The target is an alpha/beta fold hydrolase from Lactobacillus, or possibly one domain of it. Its binding site is an exposed strand edge flanked by helices with hydrophobic side chains.

Target sequence: MLFETSDNIKINYKLTGKGKTIVLVNGFGAYQEIWSAQVSFLNNLGYQVLTYDHRNMGKSQRTEKGHNIVRLTQDLEELISFLKIKQATFMGHSMGASIIFCLIKKMANCS

Starting design, a 65-residue minibinder: MLEEFEFEYDPVDPEAEELRRLLLELIKESPSVGLHVVYDQETDIVLVAVRRDGKIYVGRFRVER

Predicted complex (target, then binder):
């Protein structure tokens, strides 16, 4: 599936399963298929799982634009808004952890 | 195989146990060093895991506001 960001970059994503949503956030140079075992495990536990490829990685559009944590976090925010996901559990590693911390910081600044 | 040290600044939180279990499953498939994070929007619980010297160290936090 493809989603287009506010700066016109196409992001490849997959949404599988039912229940509370878990978002798996990739590290640098990774692609969403690296999560295949975790997705199956989480789906079997009754979770809906969202995976996606960051801009310029995997099956997402190649671009010179927005290769920074702030834009990558905004891509995630836009994707979950597009999918109408109100609440999620975010899980990430390395760069994915940095994106999650950026997301947390943005939420704190809005209060 | 796995030793856990929790860096807790809040009282023990039973809601965090399910998230901790999920985090450990995530780490099982990742051989790399580095930071693993779980953030749950419903509870504002944050779990942070670091793999070092064959051990996993887990910290638990809650986002304030």
């Amino acid at each position: 599936m493809l989603f287009e960001t506010s700066d016109n970059i196409k992001i490849n994503y997959k949404l599988t399963g039912k229940g509370k949503t878990i978002v798996l956030v990739n590290g640098f140079g990774a692609y969403q298929e690296i999560w295949s075992a975790q997705v199956s495990f989480l789906n079997n536990l009754g979770y809906q799982v969202l995976t996606y490829d960051h801009r310029n990685m995997g099956k997402s559009q190649r671009t010179e634009k927005g290769h920074n944590i702030v834009r990558l976090t905004q891509d995630l925010e836009e994707l979950i808004s597009f999918l109408k996901i109100k609440q999620a559990t975010f899980m990430g590693h390395s760069m994915g952890a940095s994106i999650i911390f950026c997301l947390i910081k943005k939420m704190a600044n809005c209060s | 195989m796995l030793e856990e040290f929790e860096f807790e600044y809040d009282p023990v939180d039973p809601e965090a146990e399910e998230l901790r279990r999920l985090l450990l499953e995530l780490i099982k498939e990742s051989p790399s060093v580095g930071l693993h994070v779980v953030y749950d929007q419903e509870t504002d619980i944050v779990l942070v895991a670091v793999r070092r010297d064959g051990k996993i160290y887990v910290g638990r936090f809650r986002v304030e506001r």

The binder's first strand pairs with the target's backbone from Ala88 to Ser94. Its second helix lies against the target's Trp35, Gln38, Phe41 and Tyr47, while side chains from its strands meet the target's Ile100, Phe101 and Ile104. Every structure and binding change here is computed, not measured in a lab. Each variant is compared with the working design, the best one so far.

Q: The binder's helical Glu29 rests against the target's Gln38, and its loop residue Gln41 hydrogen-bonds to the backbone of target Ala88. How would you classify a variant swapping glutamate 29 to alanine and glutamine 41 to methionine?

A: Affinity-enhancing, by prediction, so it becomes the working design. Ala29 still touches Gln38. Met41 gives up the side-chain hydrogen bond but keeps the backbone pairing and nestles against the target's Gln87, Ala88, Phe90 and Met107. Shedding a charge or adding a greasy side chain could each help; this variant cannot separate them.

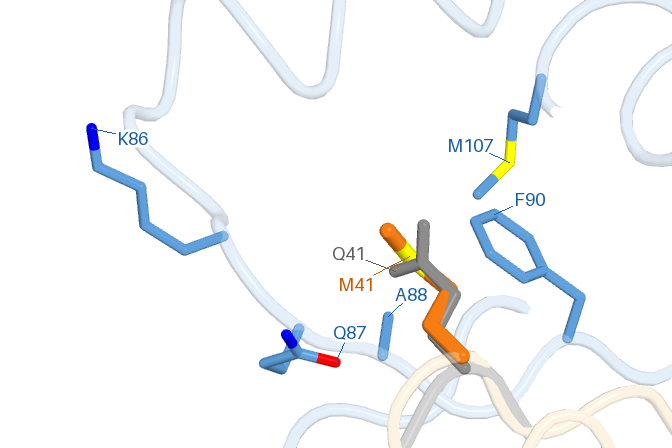
Glutamine 41 to methionine near target Gln87, Ala88, Phe90 and Met107, with the old side chain gray, the new one orange and the target blue. In every panel, a dashed line is a polar contact in that particular model; the text counts only contacts that most of the models share.

Q: On the binder's helix, Glu18 hydrogen-bonds to target Tyr47, and Leu22 touches target Ile22 and Met91. What happens with glutamate 18 to tyrosine and leucine 22 to isoleucine?

A: Predicted binding gets weaker. Tyr18 keeps the hydrogen bond and leans on Tyr47, while the new isoleucine trades the target's Ile22 for its Leu42 and Tyr47. Isoleucine branches close to the backbone and may suit this helix less well, but either swap could be responsible.

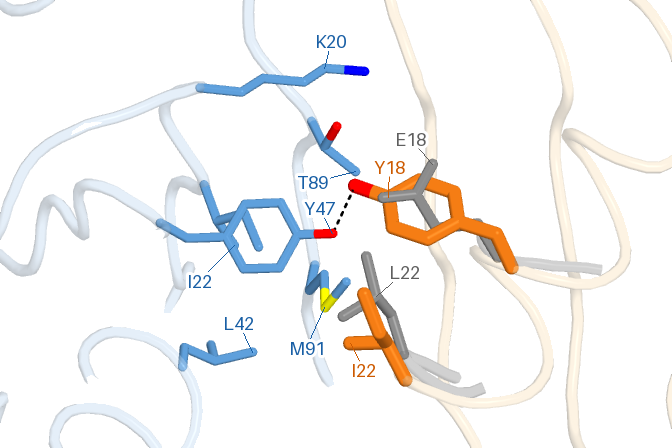
Glutamate 18 to tyrosine and leucine 22 to isoleucine, near target Ile22, Leu42, Tyr47 and Met91.

Q: The binder's Met1 makes no lasting contact with the target. Is it true that swapping methionine 1 to isoleucine weakens binding?

A: No, modelled binding is comparable. Ile1 also stays clear of the target, so the working design stands.

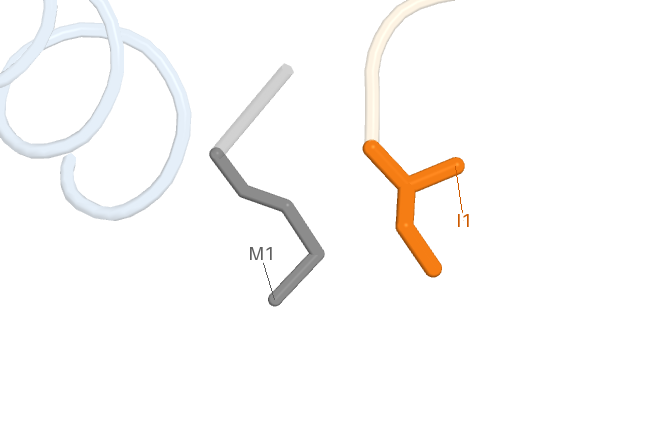
Methionine 1 to isoleucine, with the old binder overlaid on the new pose and no target residue close enough to draw.

Q: At the binder's other end, Arg65 only grazes the target's Met107 and Ala108. Does arginine 65 to phenylalanine make a poorer binder?

A: Yes, it is predicted to be poorer. The ring settles against both residues, but binder Met41 loses touch with Met107, and binder Val46 with target Ile104. The new contact may come at the expense of the packing around it.

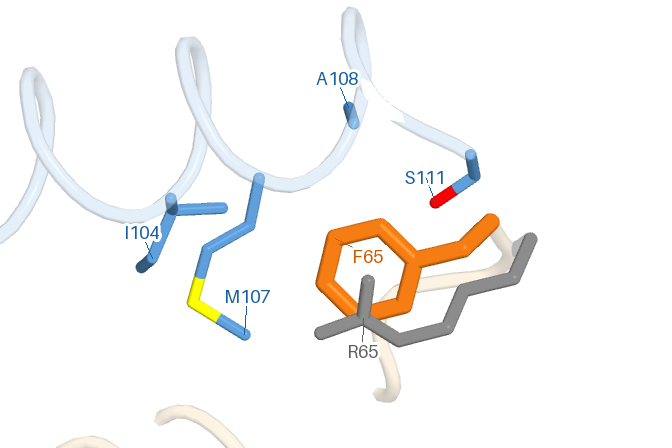
Arginine 65 to phenylalanine beside target Ile104, Met107, Ala108 and Ser111.

Q: The binder's loop residue Glu42 forms a salt bridge with target Lys20 and a backbone hydrogen bond to target Gln87. Does glutamate 42 to histidine make the association less stable?

A: No, computed stability is about the same. The backbone bond survives, while Lys20 loses its bridges to both this position and binder Asp40. Water competes for exposed charges, which may explain the small cost. Glu42 stays.

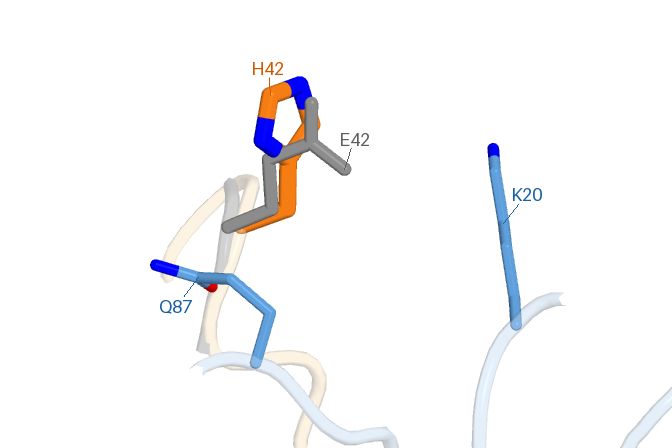
Glutamate 42 to histidine near target Lys20 and Gln87.

Q: Ser30, in the loop after the binder's second helix, touches target His93. Is serine 30 to histidine affinity-enhancing, affinity-reducing or neutral?

A: Neutral, in the prediction. His30 keeps that contact and reaches target Trp35 too, but the extra reach of this polar ring earns no clear gain, and the swap is dropped.

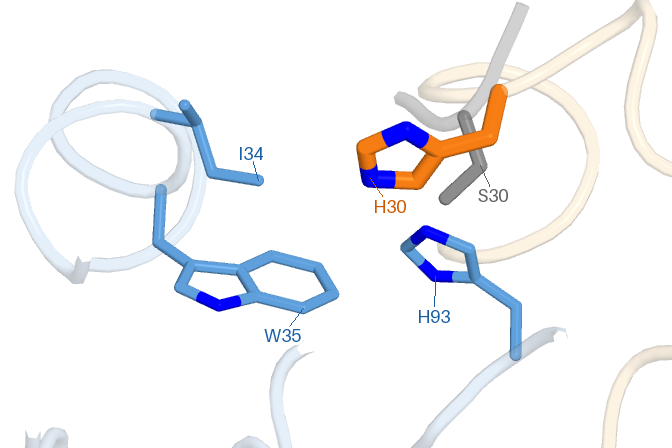
Serine 30 to histidine beside target Ile34, Trp35 and His93.

Q: The binder's Met41 lies against the target's Gln87, Ala88, Phe90 and Met107. What happens if we swap methionine 41 back to glutamine?

A: Very little; expected binding is roughly unchanged. Glutamine covers much the same surface and restores its hydrogen bond to the Ala88 backbone. That suggests Ala29 supplied most of the first variant's gain. The working design keeps Met41.

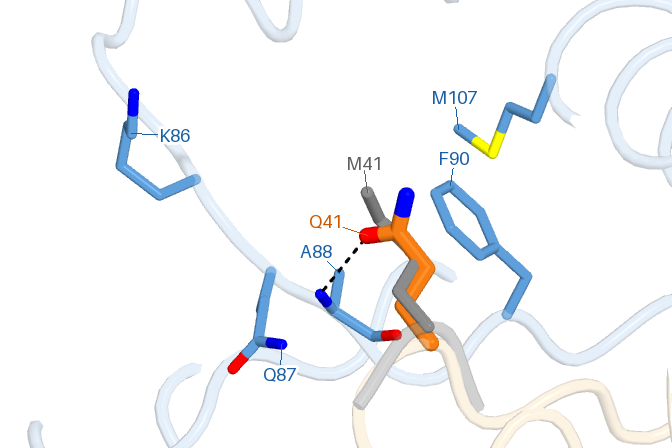
Methionine 41 to glutamine near target Gln87, Ala88, Phe90 and Met107.

Q: Back at the binder's Ser30, which touches only target His93, would I be right that serine 30 to phenylalanine binds more poorly?

A: No, it is predicted to bind more strongly, and Phe30 joins the working design. The ring contacts the target's Ile34, Trp35 and His93. Since histidine brought no gain, this patch probably rewards a larger, nonpolar ring that can cover Ile34 as well.

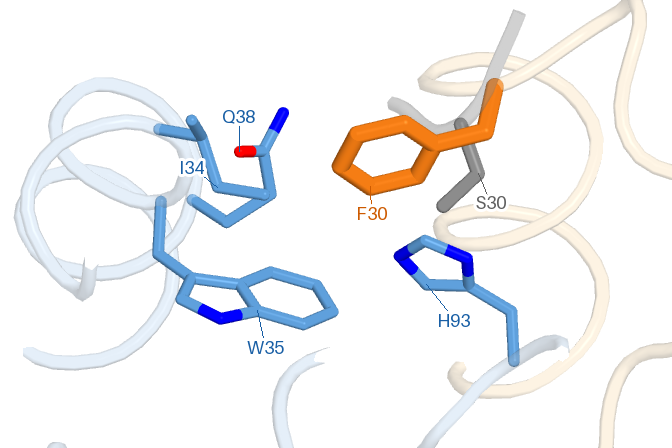
Serine 30 to phenylalanine among target Ile34, Trp35, Gln38 and His93.

Q: The binder's helical Leu26 touches target Trp35 and Met91. Its strand residue Leu35 pairs with target Ser94 and touches target Ala97. Is a variant with leucine 26 to phenylalanine and leucine 35 to isoleucine a poorer binder?

A: No, it is modelled as equivalent. Phe26 adds contacts with the target's Leu24 and Gln38, while Ile35 keeps the pairing but loses Ala97. The effects may cancel, or both may be small. Neither swap is kept.

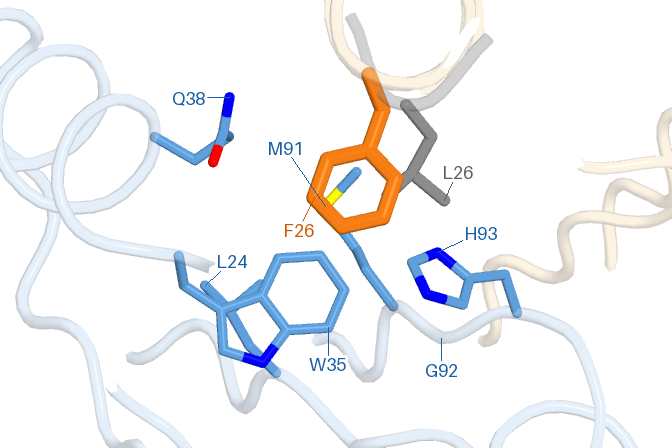
Leucine 26 to phenylalanine near target Leu24, Trp35, Gln38 and Met91.

Q: On the binder's first strand, Tyr39 pairs with target Phe90 and sits among that residue, Ile100, Ile104 and Met107. Does tyrosine 39 to phenylalanine destabilize the complex?

A: No, predicted stability hardly moves. Phe39 makes the same contacts, so the hydroxyl seems dispensable. Tyr39 remains.

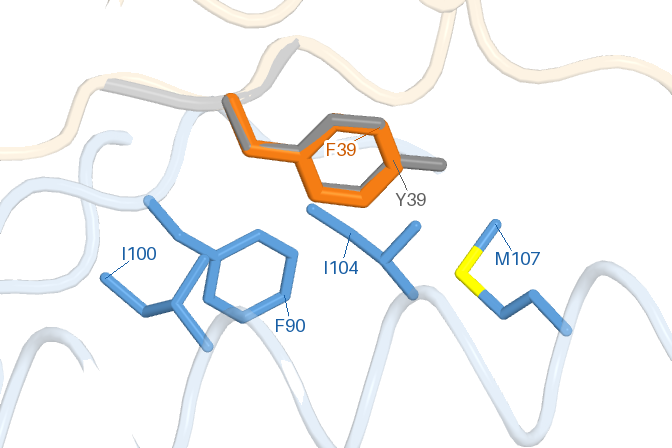
Tyrosine 39 to phenylalanine among target Phe90, Ile100, Ile104 and Met107.

Q: Next door, the binder's Val38 rests on target Met91. How would you classify valine 38 to isoleucine?

A: As neutral for computed affinity. Ile38 also rests on Met91, and its extra carbon finds no new partner. Both side chains suit a strand, and the valine stays.

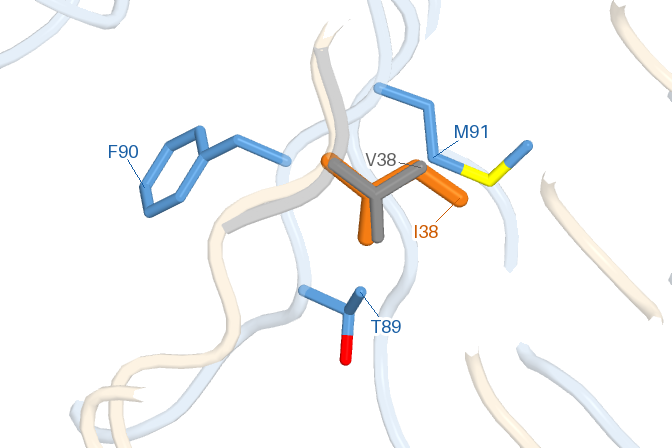
Valine 38 to isoleucine beside target Thr89, Phe90 and Met91.

Q: The binder's Leu22 meets the target's Ile22 and Met91. What does leucine 22 to methionine do to binding?

A: Predicted binding stays roughly level. Met22 holds both contacts and extends to target Tyr47. A flexible hydrophobic chain apparently serves as well as leucine, which is retained.

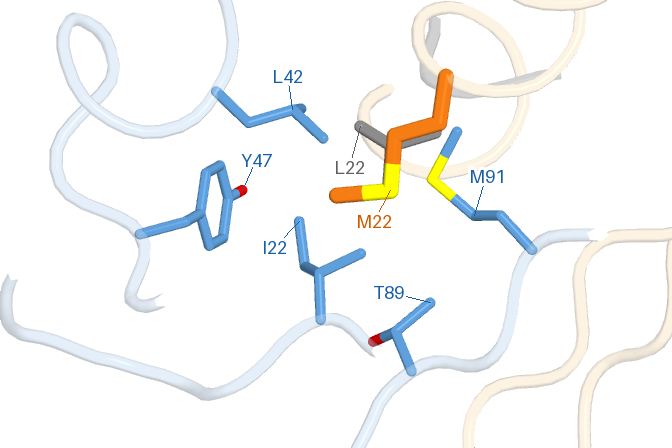
Leucine 22 to methionine near target Ile22, Leu42, Tyr47 and Met91.

Q: In the current working design, the binder's Glu42 contacts target Gln87 through a backbone hydrogen bond. Is it true that glutamate 42 to glutamine weakens binding?

A: No, binding is expected to be comparable. The backbone bond persists, as it did with histidine, so the charge seems optional. The working design is unchanged.

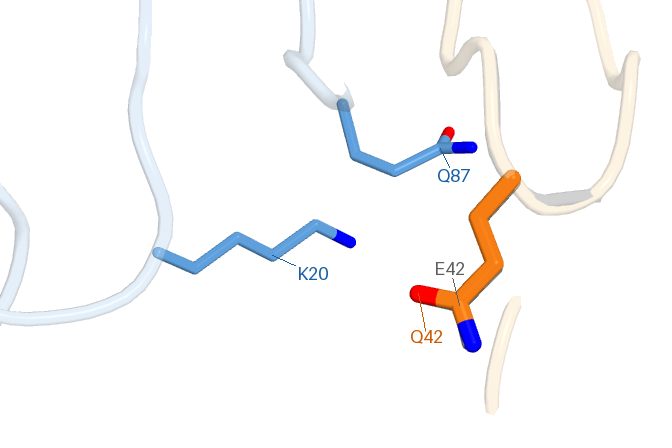
Glutamate 42 to glutamine near target Lys20 and Gln87.

Q: Val33, in the loop leading into the binder's first strand, touches target His93. Does valine 33 to serine give a poorer binder?

A: No, a better one by prediction, and the swap is carried forward. Ser33 keeps the His93 contact and adds a hydrogen bond to target Ser94. Nearby, binder Leu35 now reaches target Phe101, and binder His36 meets His93. A small polar residue probably helps fasten this end of the strand pairing.

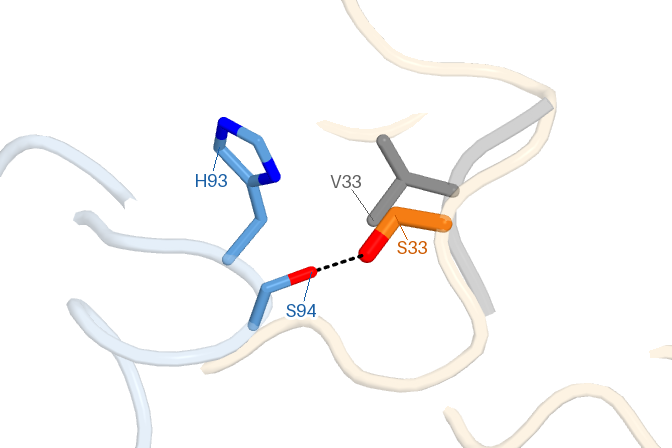
Valine 33 to serine beside target His93 and Ser94.

Q: The binder's Leu26 is tucked against the target's Trp35, Met91 and Gly92. Does leucine 26 to tyrosine make the association less stable?

A: Yes, the modelled association is far less stable. Tyr26 keeps those contacts and even hydrogen-bonds to the backbone of target Gly92 and His93, though binder Ser33 loses its packing against His93. Phenylalanine was tolerated here, albeit with a second swap and before Ser33 arrived, so the hydroxyl is the likelier culprit. Burying it beside the paired strands may cost more than its bonds repay.

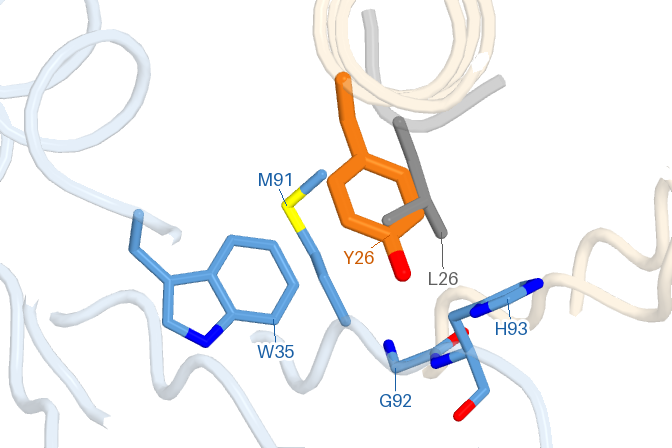
Leucine 26 to tyrosine near target Trp35, Met91, Gly92 and His93.

Q: The binder's Val37 pairs with target Gly92 and touches target Ala97, Ile100 and Phe101, while its Tyr39 sits among target Phe90, Ile100, Ile104 and Met107. How would you classify valine 37 to alanine with tyrosine 39 to phenylalanine?

A: Neutral, as predicted affinity goes, so neither is adopted. Both positions keep their backbone pairing and their neighbors. Phe39 alone was neutral earlier, which suggests that position 37 tolerates a smaller side chain.

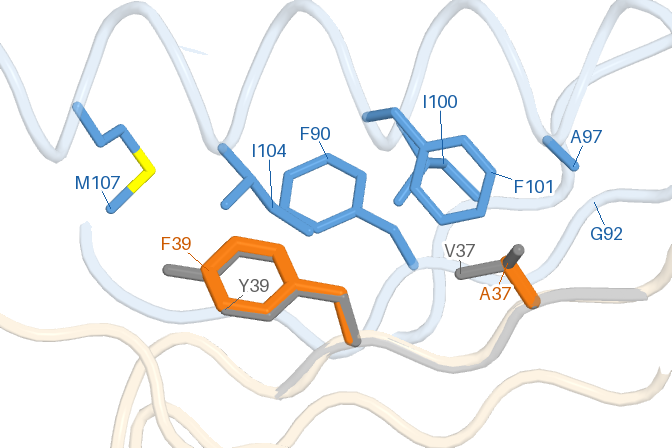
Valine 37 to alanine and tyrosine 39 to phenylalanine, near target Phe90, Gly92, Ala97, Ile100, Phe101 and Ile104.

The best design overall carries Ala29, Phe30, Ser33 and Met41. It is predicted to bind far better than the starting design, with a confidently modelled interface.

Final design: MLEEFEFEYDPVDPEAEELRRLLLELIKAFPSSGLHVVYDMETDIVLVAVRRDGKIYVGRFRVER

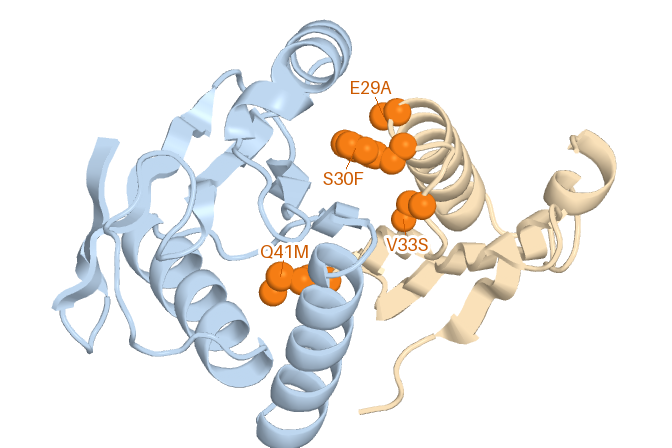
The final complex, with the target pale blue, the binder pale orange and the side chains that differ from the start as orange spheres.

So what does this target want? The predictions favor a binder strand whose positions 35, 37, 39 and 41 pair with the target's Ser94, Gly92, Phe90 and Ala88. Hydrophobic side chains at 35, 37 and 39 cover the neighboring target helix, with tyrosine and phenylalanine interchangeable at 39. Across the sheet, leucines at binder positions 22 and 26 and valine at 38 surround target Met91.

The clearest predicted gains lie between the binder's helix and strand: a nonpolar aromatic ring at 30 against target Ile34 and Trp35, a small hydrogen-bonding residue at 33 beside target Ser94, and probably alanine at 29. Binder positions 1, 41 and 42 accept the alternatives tried. The predictions disfavor tyrosine at 26 most of all, along with phenylalanine at 65 and the combination of Tyr18 and Ile22. Each of those made new contacts, so extra contacts alone are a poor reason to keep a swap.